The target was a bacterial polymerase nucleotidyl transferase domain-containing protein.

Target sequence: MATDSKGKSPHGYKDLPGDTQEIISALRQNLPRLKCDYHVGNIQVFGSFLRGGRESANDLDLLVEFVKTPSLLAFIALENHLSDLLGIKVDLVMKDALKPAIGERILKEAVSL

Starting minibinder sequence: MSEEKVKIFKKYADKYNEKYQKETTEYLIENGYLDFKIIKKQQKKFVSEMKKLGYSDDELKELYKFLLKEANQ

Modelled complex:
């Protein structure tokens, strides 16, 4: 288990706004169910909410990686579920559906759970 | 919510799942990568069409939850 960083301080999100930290905690708590129900592999936070919380954004940008590609309706259902769970409109983006240039920019700023 | 509204929702959901799969496959073959705007475009069209058929936002949210429970069988 030497490669699992969970035992080390999760340095990346302690410097984030408090409401952003709350969102990350809620996602982390629910990740086992998301993996089970939707074949989610990982979720990352990016965009203006990441940097400034609710003061900076009306929507929460989430980047999702799936173990198994979902149908359109499963994707819509997940986006709506996350919006209800987190109490903010979620704009869900599939990691595998990013154009190369946009993907590089997003991945530089994104914070993993 | 009536059985008829659920049946109609599932019919349109199946139609849009097929359109999405076809469009994403064609785009990927032609371009070598996918564009998330295809997903968002199909999502918007689906929601718009369901609203024209008389589904409210609350009804759609309930139906999305229903789909999630069925998928977990």
């Amino acid at each position: 288990m030497a490669t699992d960083s969970k035992g080390k301080s999760p340095h990346g999100y302690k410097d984030l706004p408090g409401d952003t930290q709350e969102i990350i905690s809620a996602l982390r708590q629910n990740l086992p169910r998301l993996k089970c129900d939707y074949h989610v592999g990982n979720i990352q936070v990016f965009g203006s909410f990441l940097r400034g919380g609710r003061e900076s954004a009306n929507d929460l940008d989430l980047l999702v990686e799936f173990v198994k590609t979902p149908s359109l309706l499963a994707f819509i259902a997940l986006e709506n579920h996350l919006s209800d769970l987190l109490g903010i409109k979620v704009d869900l983006v599939m990691k595998d559906a990013l154009k190369p240039a946009i993907g590089e920019r997003i991945l530089k700023e994104a914070v993993s759970l | 919510m009536s059985e008829e509204k659920v049946k109609i929702f599932k019919k349109y959901a199946d139609k849009y799942n097929e359109k999405y799969q076809k469009e994403t496959t064609e785009y990927l073959i032609e371009n070598g990568y996918l564009d998330f705007k295809i997903i968002k475009k199909q999502q918007k069209k689906f929601v718009s069409e369901m609203k024209k058929l008389g589904y409210s936002d609350d009804e759609l949210k309930e139906l999305y939850k229903f789909l999630l429970k069925e998928a977990n069988q």

All structures and changes in binding described here were predicted by computation, and none was observed experimentally.

The first variant combined F9M and L34F, and it was strongly disfavored by the calculation. In the starting binder, F9 on helix 1 only grazed target L73, while L34, in the loop that followed, rested against target A97. The variant could not be placed reliably on the target. A phenyl ring may have been too bulky beside A97, but the two mutations could not be judged separately.

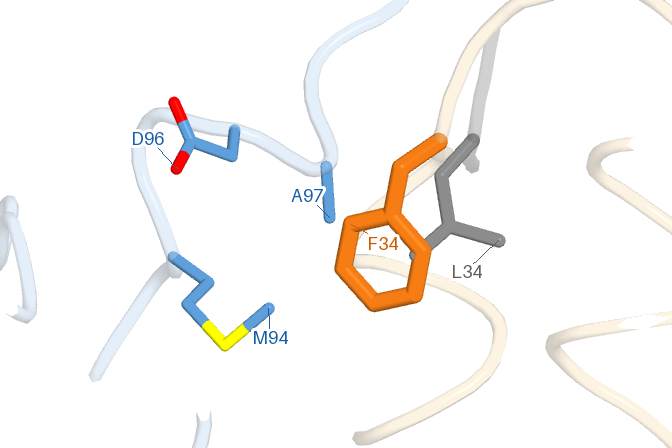
L34F laid onto the starting pose near target M94, D96 and A97, with the old side chain in gray, the new one in orange and target residues in blue. Here and below, any dashes link polar atoms that lie close in one sampled model; the discussion ignores those that don't recur across predictions.

With I39V and Q43A, both on helix 2, predicted affinity decreased. The shorter valine kept its contact with target F75 but no longer reached M94. Alanine still touched target I76 but could not make the hydrogen bond that Q43 had made to E79. Helix 1 also lost its A13 and N17 contacts with target L73, and new contacts from binder F9 and F46 apparently did not compensate.

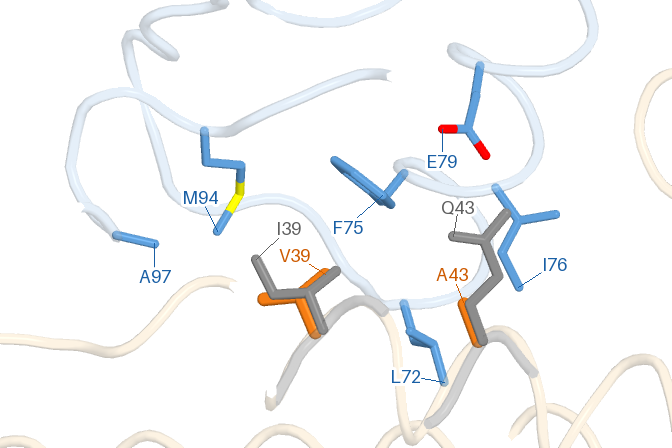
I39V and Q43A with target F75, I76, E79 and M94.

N17Y, made alone, underperformed by a wide margin in silico. N17 on helix 1 had lain against target S71 and L73 and hydrogen-bonded to the backbone of L72 and L73, at the start of a target helix. A small amide is well suited to the exposed backbone at a helix end. Tyrosine probably could not fit there or reproduce those bonds, and no dependable pose emerged.

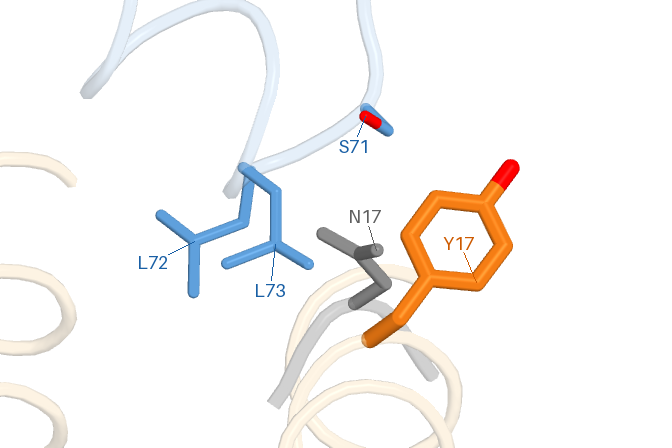
N17Y beside target S71, L72 and L73.

Pairing Y16L with N72H was predicted to weaken binding greatly. Y16 on helix 1 had covered target L72, whereas the binder's own N72, near the end of helix 3, only brushed target D37. Exchanging the broad ring for leucine could have reduced that hydrophobic cover, although the bound arrangement was too uncertain to show it.

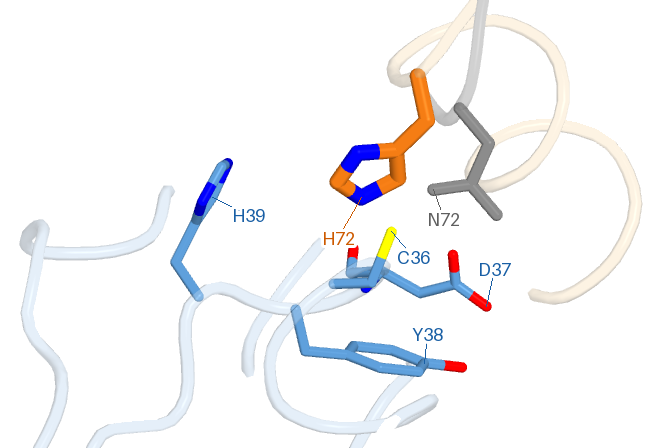
N72H near target C36, D37, Y38 and H39.

Y16L together with Y20R came out far behind in the prediction. These tyrosines sat one turn apart, both against target L72, with Y20 also reaching S71. The variant removed both rings, put a charge beside an exposed leucine and had no convincing placement. Y16L was common to this variant and the previous one, which made it a suspect, but it was never tested alone.

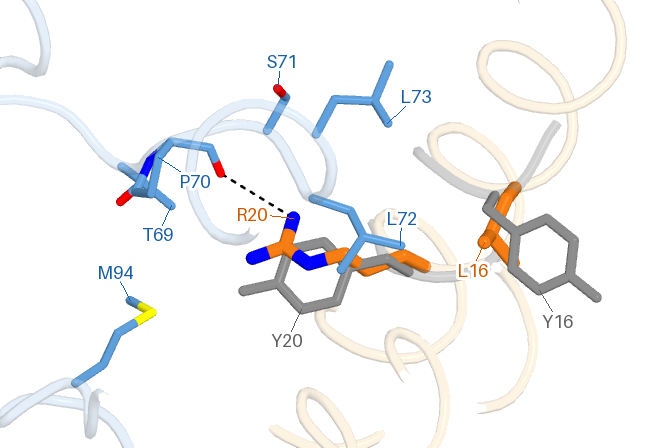
Y20R and Y16L around target P70, S71, L72 and L73.

Predicted affinity fell sharply with A13L and Q43D. A13 on helix 1 had sat against target L73, where a leucine might have been crowded. Aspartate replaced the hydrogen-bond donor to target E79 with a shorter side chain carrying the same charge as that glutamate. Either effect could explain why the binder found no reliable position.

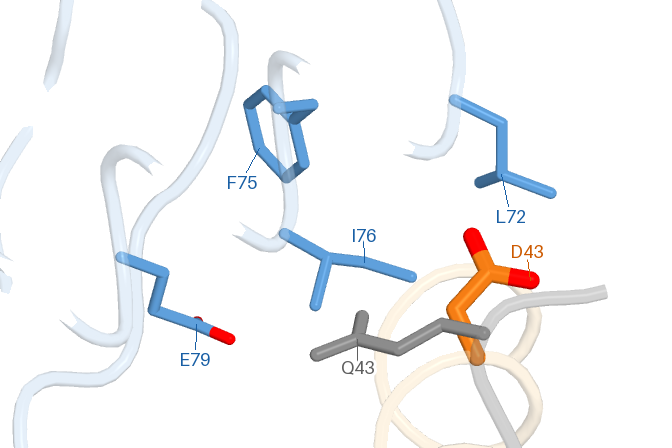
Q43D with target L72, F75, I76 and E79.

The calculation heavily disfavored L34D with L68M. The first put a carboxylate where leucine had met the methyl group of target A97, and the second put a more flexible chain on helix 3 where leucine had met target Y38. The charge looked like the poorer chemical match, but without a trustworthy complex that remained an inference. The starting design was still the current lead.

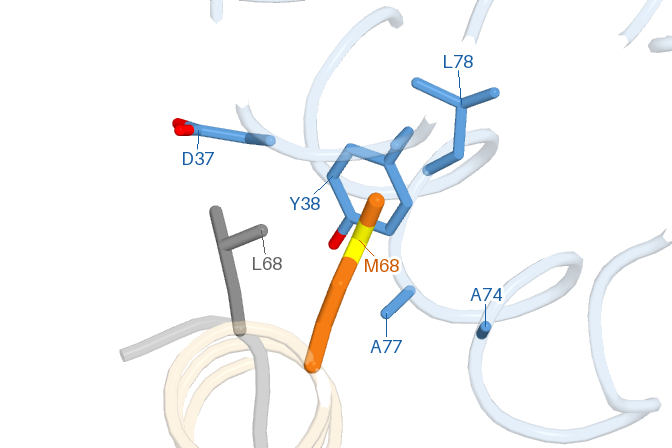
L68M laid onto the starting pose near target Y38, A74 and A77.

L34P with F36H outperformed the starting design in silico. Proline kept the contact with target A97 and may have stiffened the loop leading into helix 2. At the start of that helix, H36 preserved what phenylalanine had done, packing against target V93 and A97 and making a backbone-to-backbone hydrogen bond with A97. It also reached F75 and hydrogen-bonded to the target backbone at L92 and M94. A ring with polar nitrogens plausibly suited this strand, which offered both nonpolar side chains and accessible backbone.

Elsewhere, binder Y33 gained target L98, N17 settled against L72, and F9 engaged L73 as A13 and N17 let go of it. Neither mutation could be credited alone, and both were carried forward in the current lead.

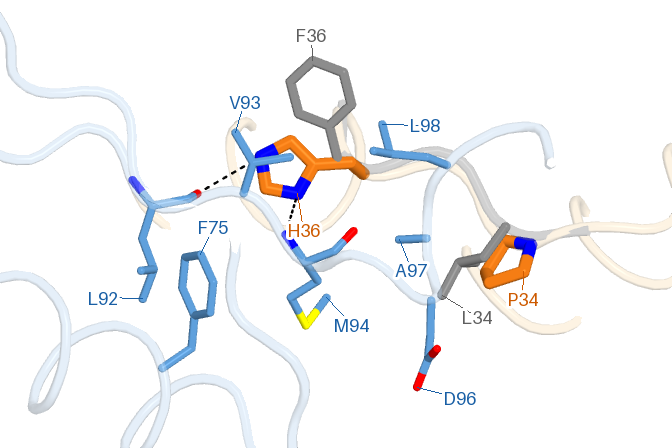
F36H and L34P with target F75, L92, V93, M94 and A97.

I39V on its own left predicted affinity essentially unchanged. In this background, valine held both target F75 and M94, and although it gave up L72, binder Q42 picked up that contact. The mutation was not kept at this point. Its neutrality suggested that Q43A had caused the earlier loss, though the loop and the start of helix 2 had since changed.

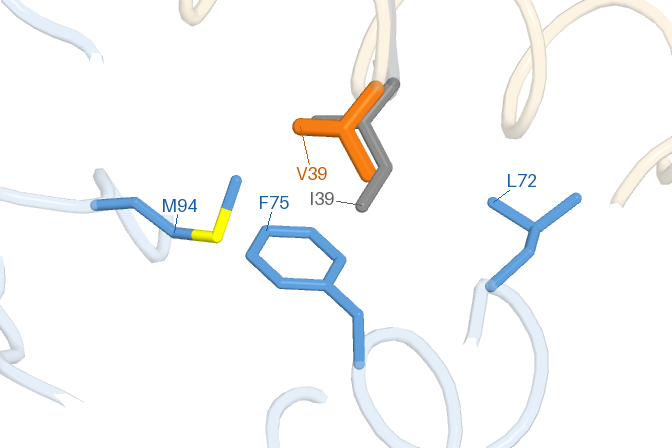
I39V among target L72, F75 and M94.

The combination of N17K and P34T was predicted to weaken binding severely. Lysine replaced the compact amide bonded to the backbone of target L72 with a long, charged chain, while threonine removed the proline's constraint beside target A97. The complex was not modelled with any certainty. The result agreed with N17Y in suggesting a need for asparagine, but the loop change could also have contributed.

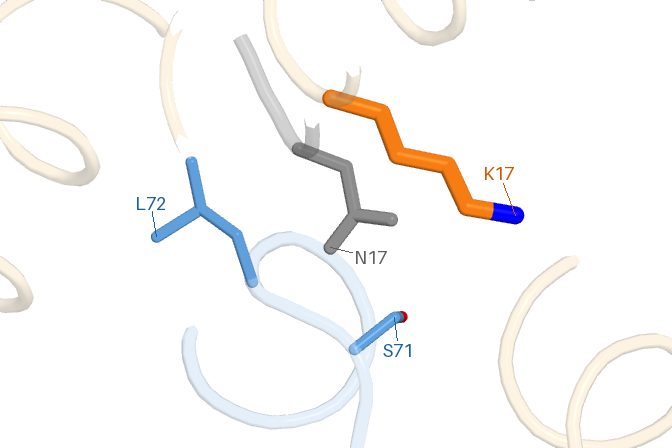
N17K next to target S71 and L72.

L67A came out about level in the prediction and was not adopted. Alanine on helix 3 still touched target L73, as leucine had, although neighboring binder L68 lost its contact with target A74. The extra bulk of leucine seemed to contribute little here.

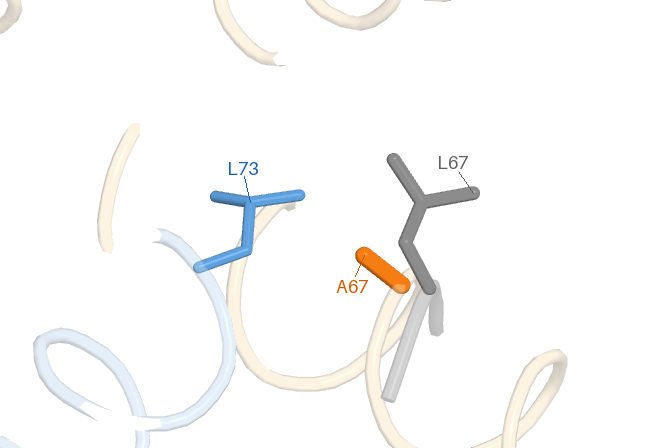
L67A facing target L73.

I39V combined with L68I was favored by the calculation. V39 behaved as it had alone, keeping target F75 and M94 while Q42 took over L72. I68 retained leucine's contacts with target Y38 and A74 and added A77. Because I39V had been neutral in the same background, the gain most likely came from L68I, whose branch close to the backbone may have fitted better against these small alanines. This variant became the current lead, with both mutations retained.

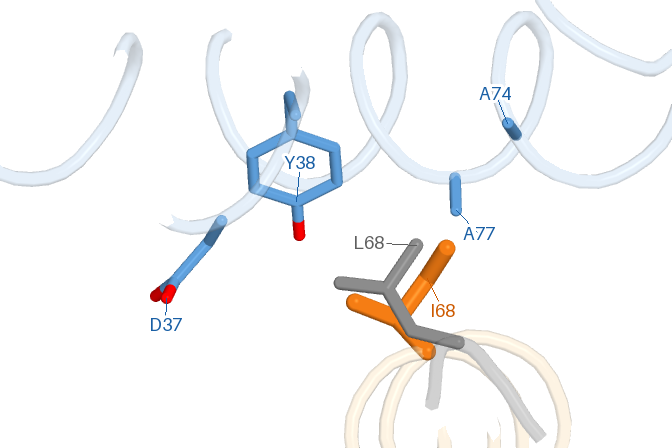
L68I with target Y38, A74 and A77.

K65R made no appreciable difference in silico. Lysine on helix 3 had made only marginal contact with target D84, and arginine formed a salt bridge with it. An exposed ion pair often gains little over hydration of the separate charges, which may explain the flat result. The current lead kept its lysine.

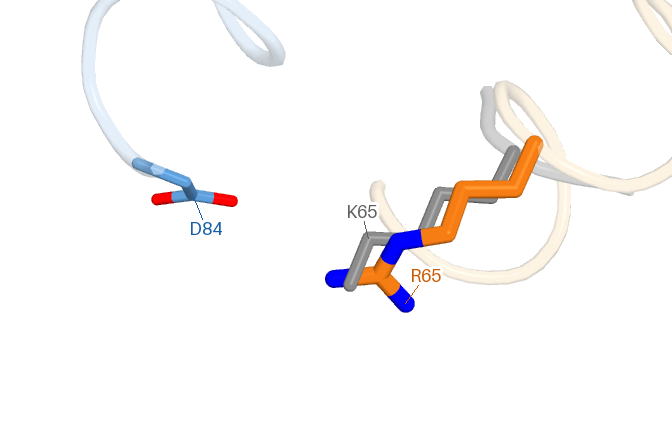
K65R beside target D84.

F9A with Y64F underperformed the current lead by a large margin in silico. Alanine lost the contact that F9 had made with target L73. On helix 3, F64 still lay across target L73, I76 and A77, but without the tyrosine hydroxyl it no longer reached N80. The variant thus gave up both hydrophobic cover and a contact with a polar neighbor, and their shares of the loss could not be separated.

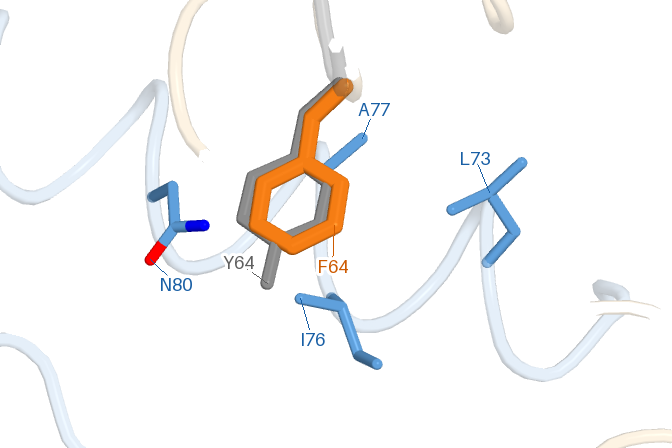
Y64F over target L73, I76, A77 and N80.

A steep drop in predicted affinity followed F9P and D35Y. Proline removed the ring from target L73 and probably disturbed helix 1. D35, in the loop, had only skimmed target A97, but an aspartate just ahead of a helix often caps it, a job for which tyrosine is poorly suited. No credible pose was obtained, so both explanations were tentative.

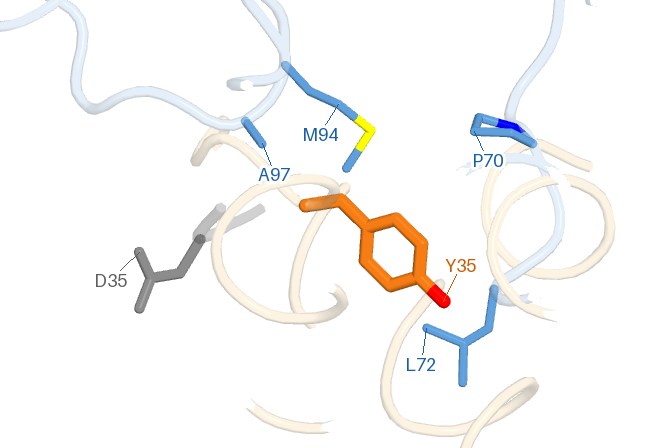
D35Y laid onto the current lead's pose near target P70, L72, M94 and A97.

D35V with N72P finished well behind in the prediction. In the current lead, binder N72 lay against target D37 and hydrogen-bonded to its backbone. Proline lacked the side-chain amide and could have distorted the end of helix 3, while valine again removed the possible cap on helix 2. The binder's position on the target was left unresolved.

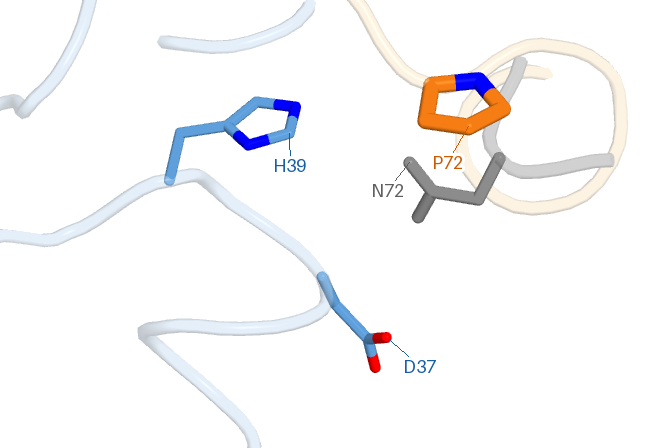
N72P laid onto the current lead's pose near target D37 and H39.

F66M was predicted to strengthen binding and was retained. Neither phenylalanine nor methionine at this helix 3 position made a persistent contact with the target, and binder Y33 actually lost its contact with target L98. The contacts did not explain the gain, which may have arisen from packing within the binder.

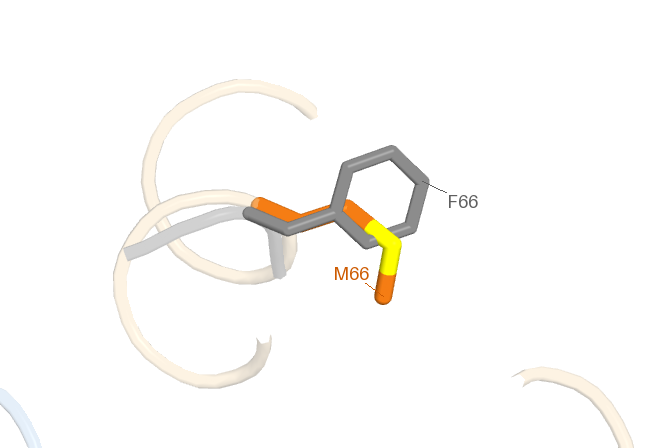
F66M on the binder, with no target residue close enough to be drawn.

That variant was the best overall, carrying L34P, F36H, I39V, F66M and L68I. It came out far ahead of the starting design in the prediction, with a confidently modelled interface.

Final sequence: MSEEKVKIFKKYADKYNEKYQKETTEYLIENGYPDHKIVKKQQKKFVSEMKKLGYSDDELKELYKMLIKEANQ

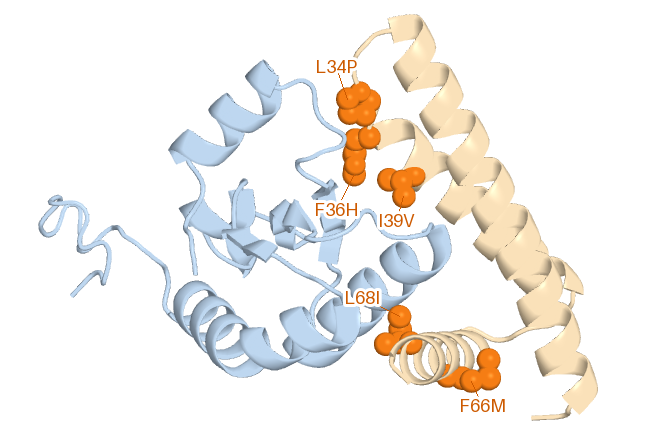
The final complex, with the target in pale blue, the binder in pale orange and the side chains that differ from the start as orange spheres.

Overall, the predictions favored nonpolar cover for the target helix running from L72 to A77. Binder A13, Y20, V39, F46, Y64 and L67 supplied it, and a branched I68 bridged target Y38 and A77. Smaller side chains were tolerated at binder positions 39 and 67. Against target V93 and A97, the calculation preferred the pairing of P34 and H36, although the histidine's extra bonds to L92 and M94 did not persist in the final model.

Polar groups framed this surface. The clearest preference was for binder N17, bonded to the backbone of target L72 and L73. Binder Q43 bonded to target E79 and N72 to the D37 backbone, while K40 paired with target E79 and D91, and K61 with D84. The lysines at 40 and 61 were never varied, and an added salt bridge from position 65 brought no predicted benefit.

The predictions argued against a large side chain at binder position 17. Less firmly, because the mutations came in pairs, they disfavored removing the rings at 9, 16 and 20, the Y64 hydroxyl, the Q43 amide or the D35 carboxylate, as well as placing an acid at 34 or 43 or a proline in helix 1 or 3.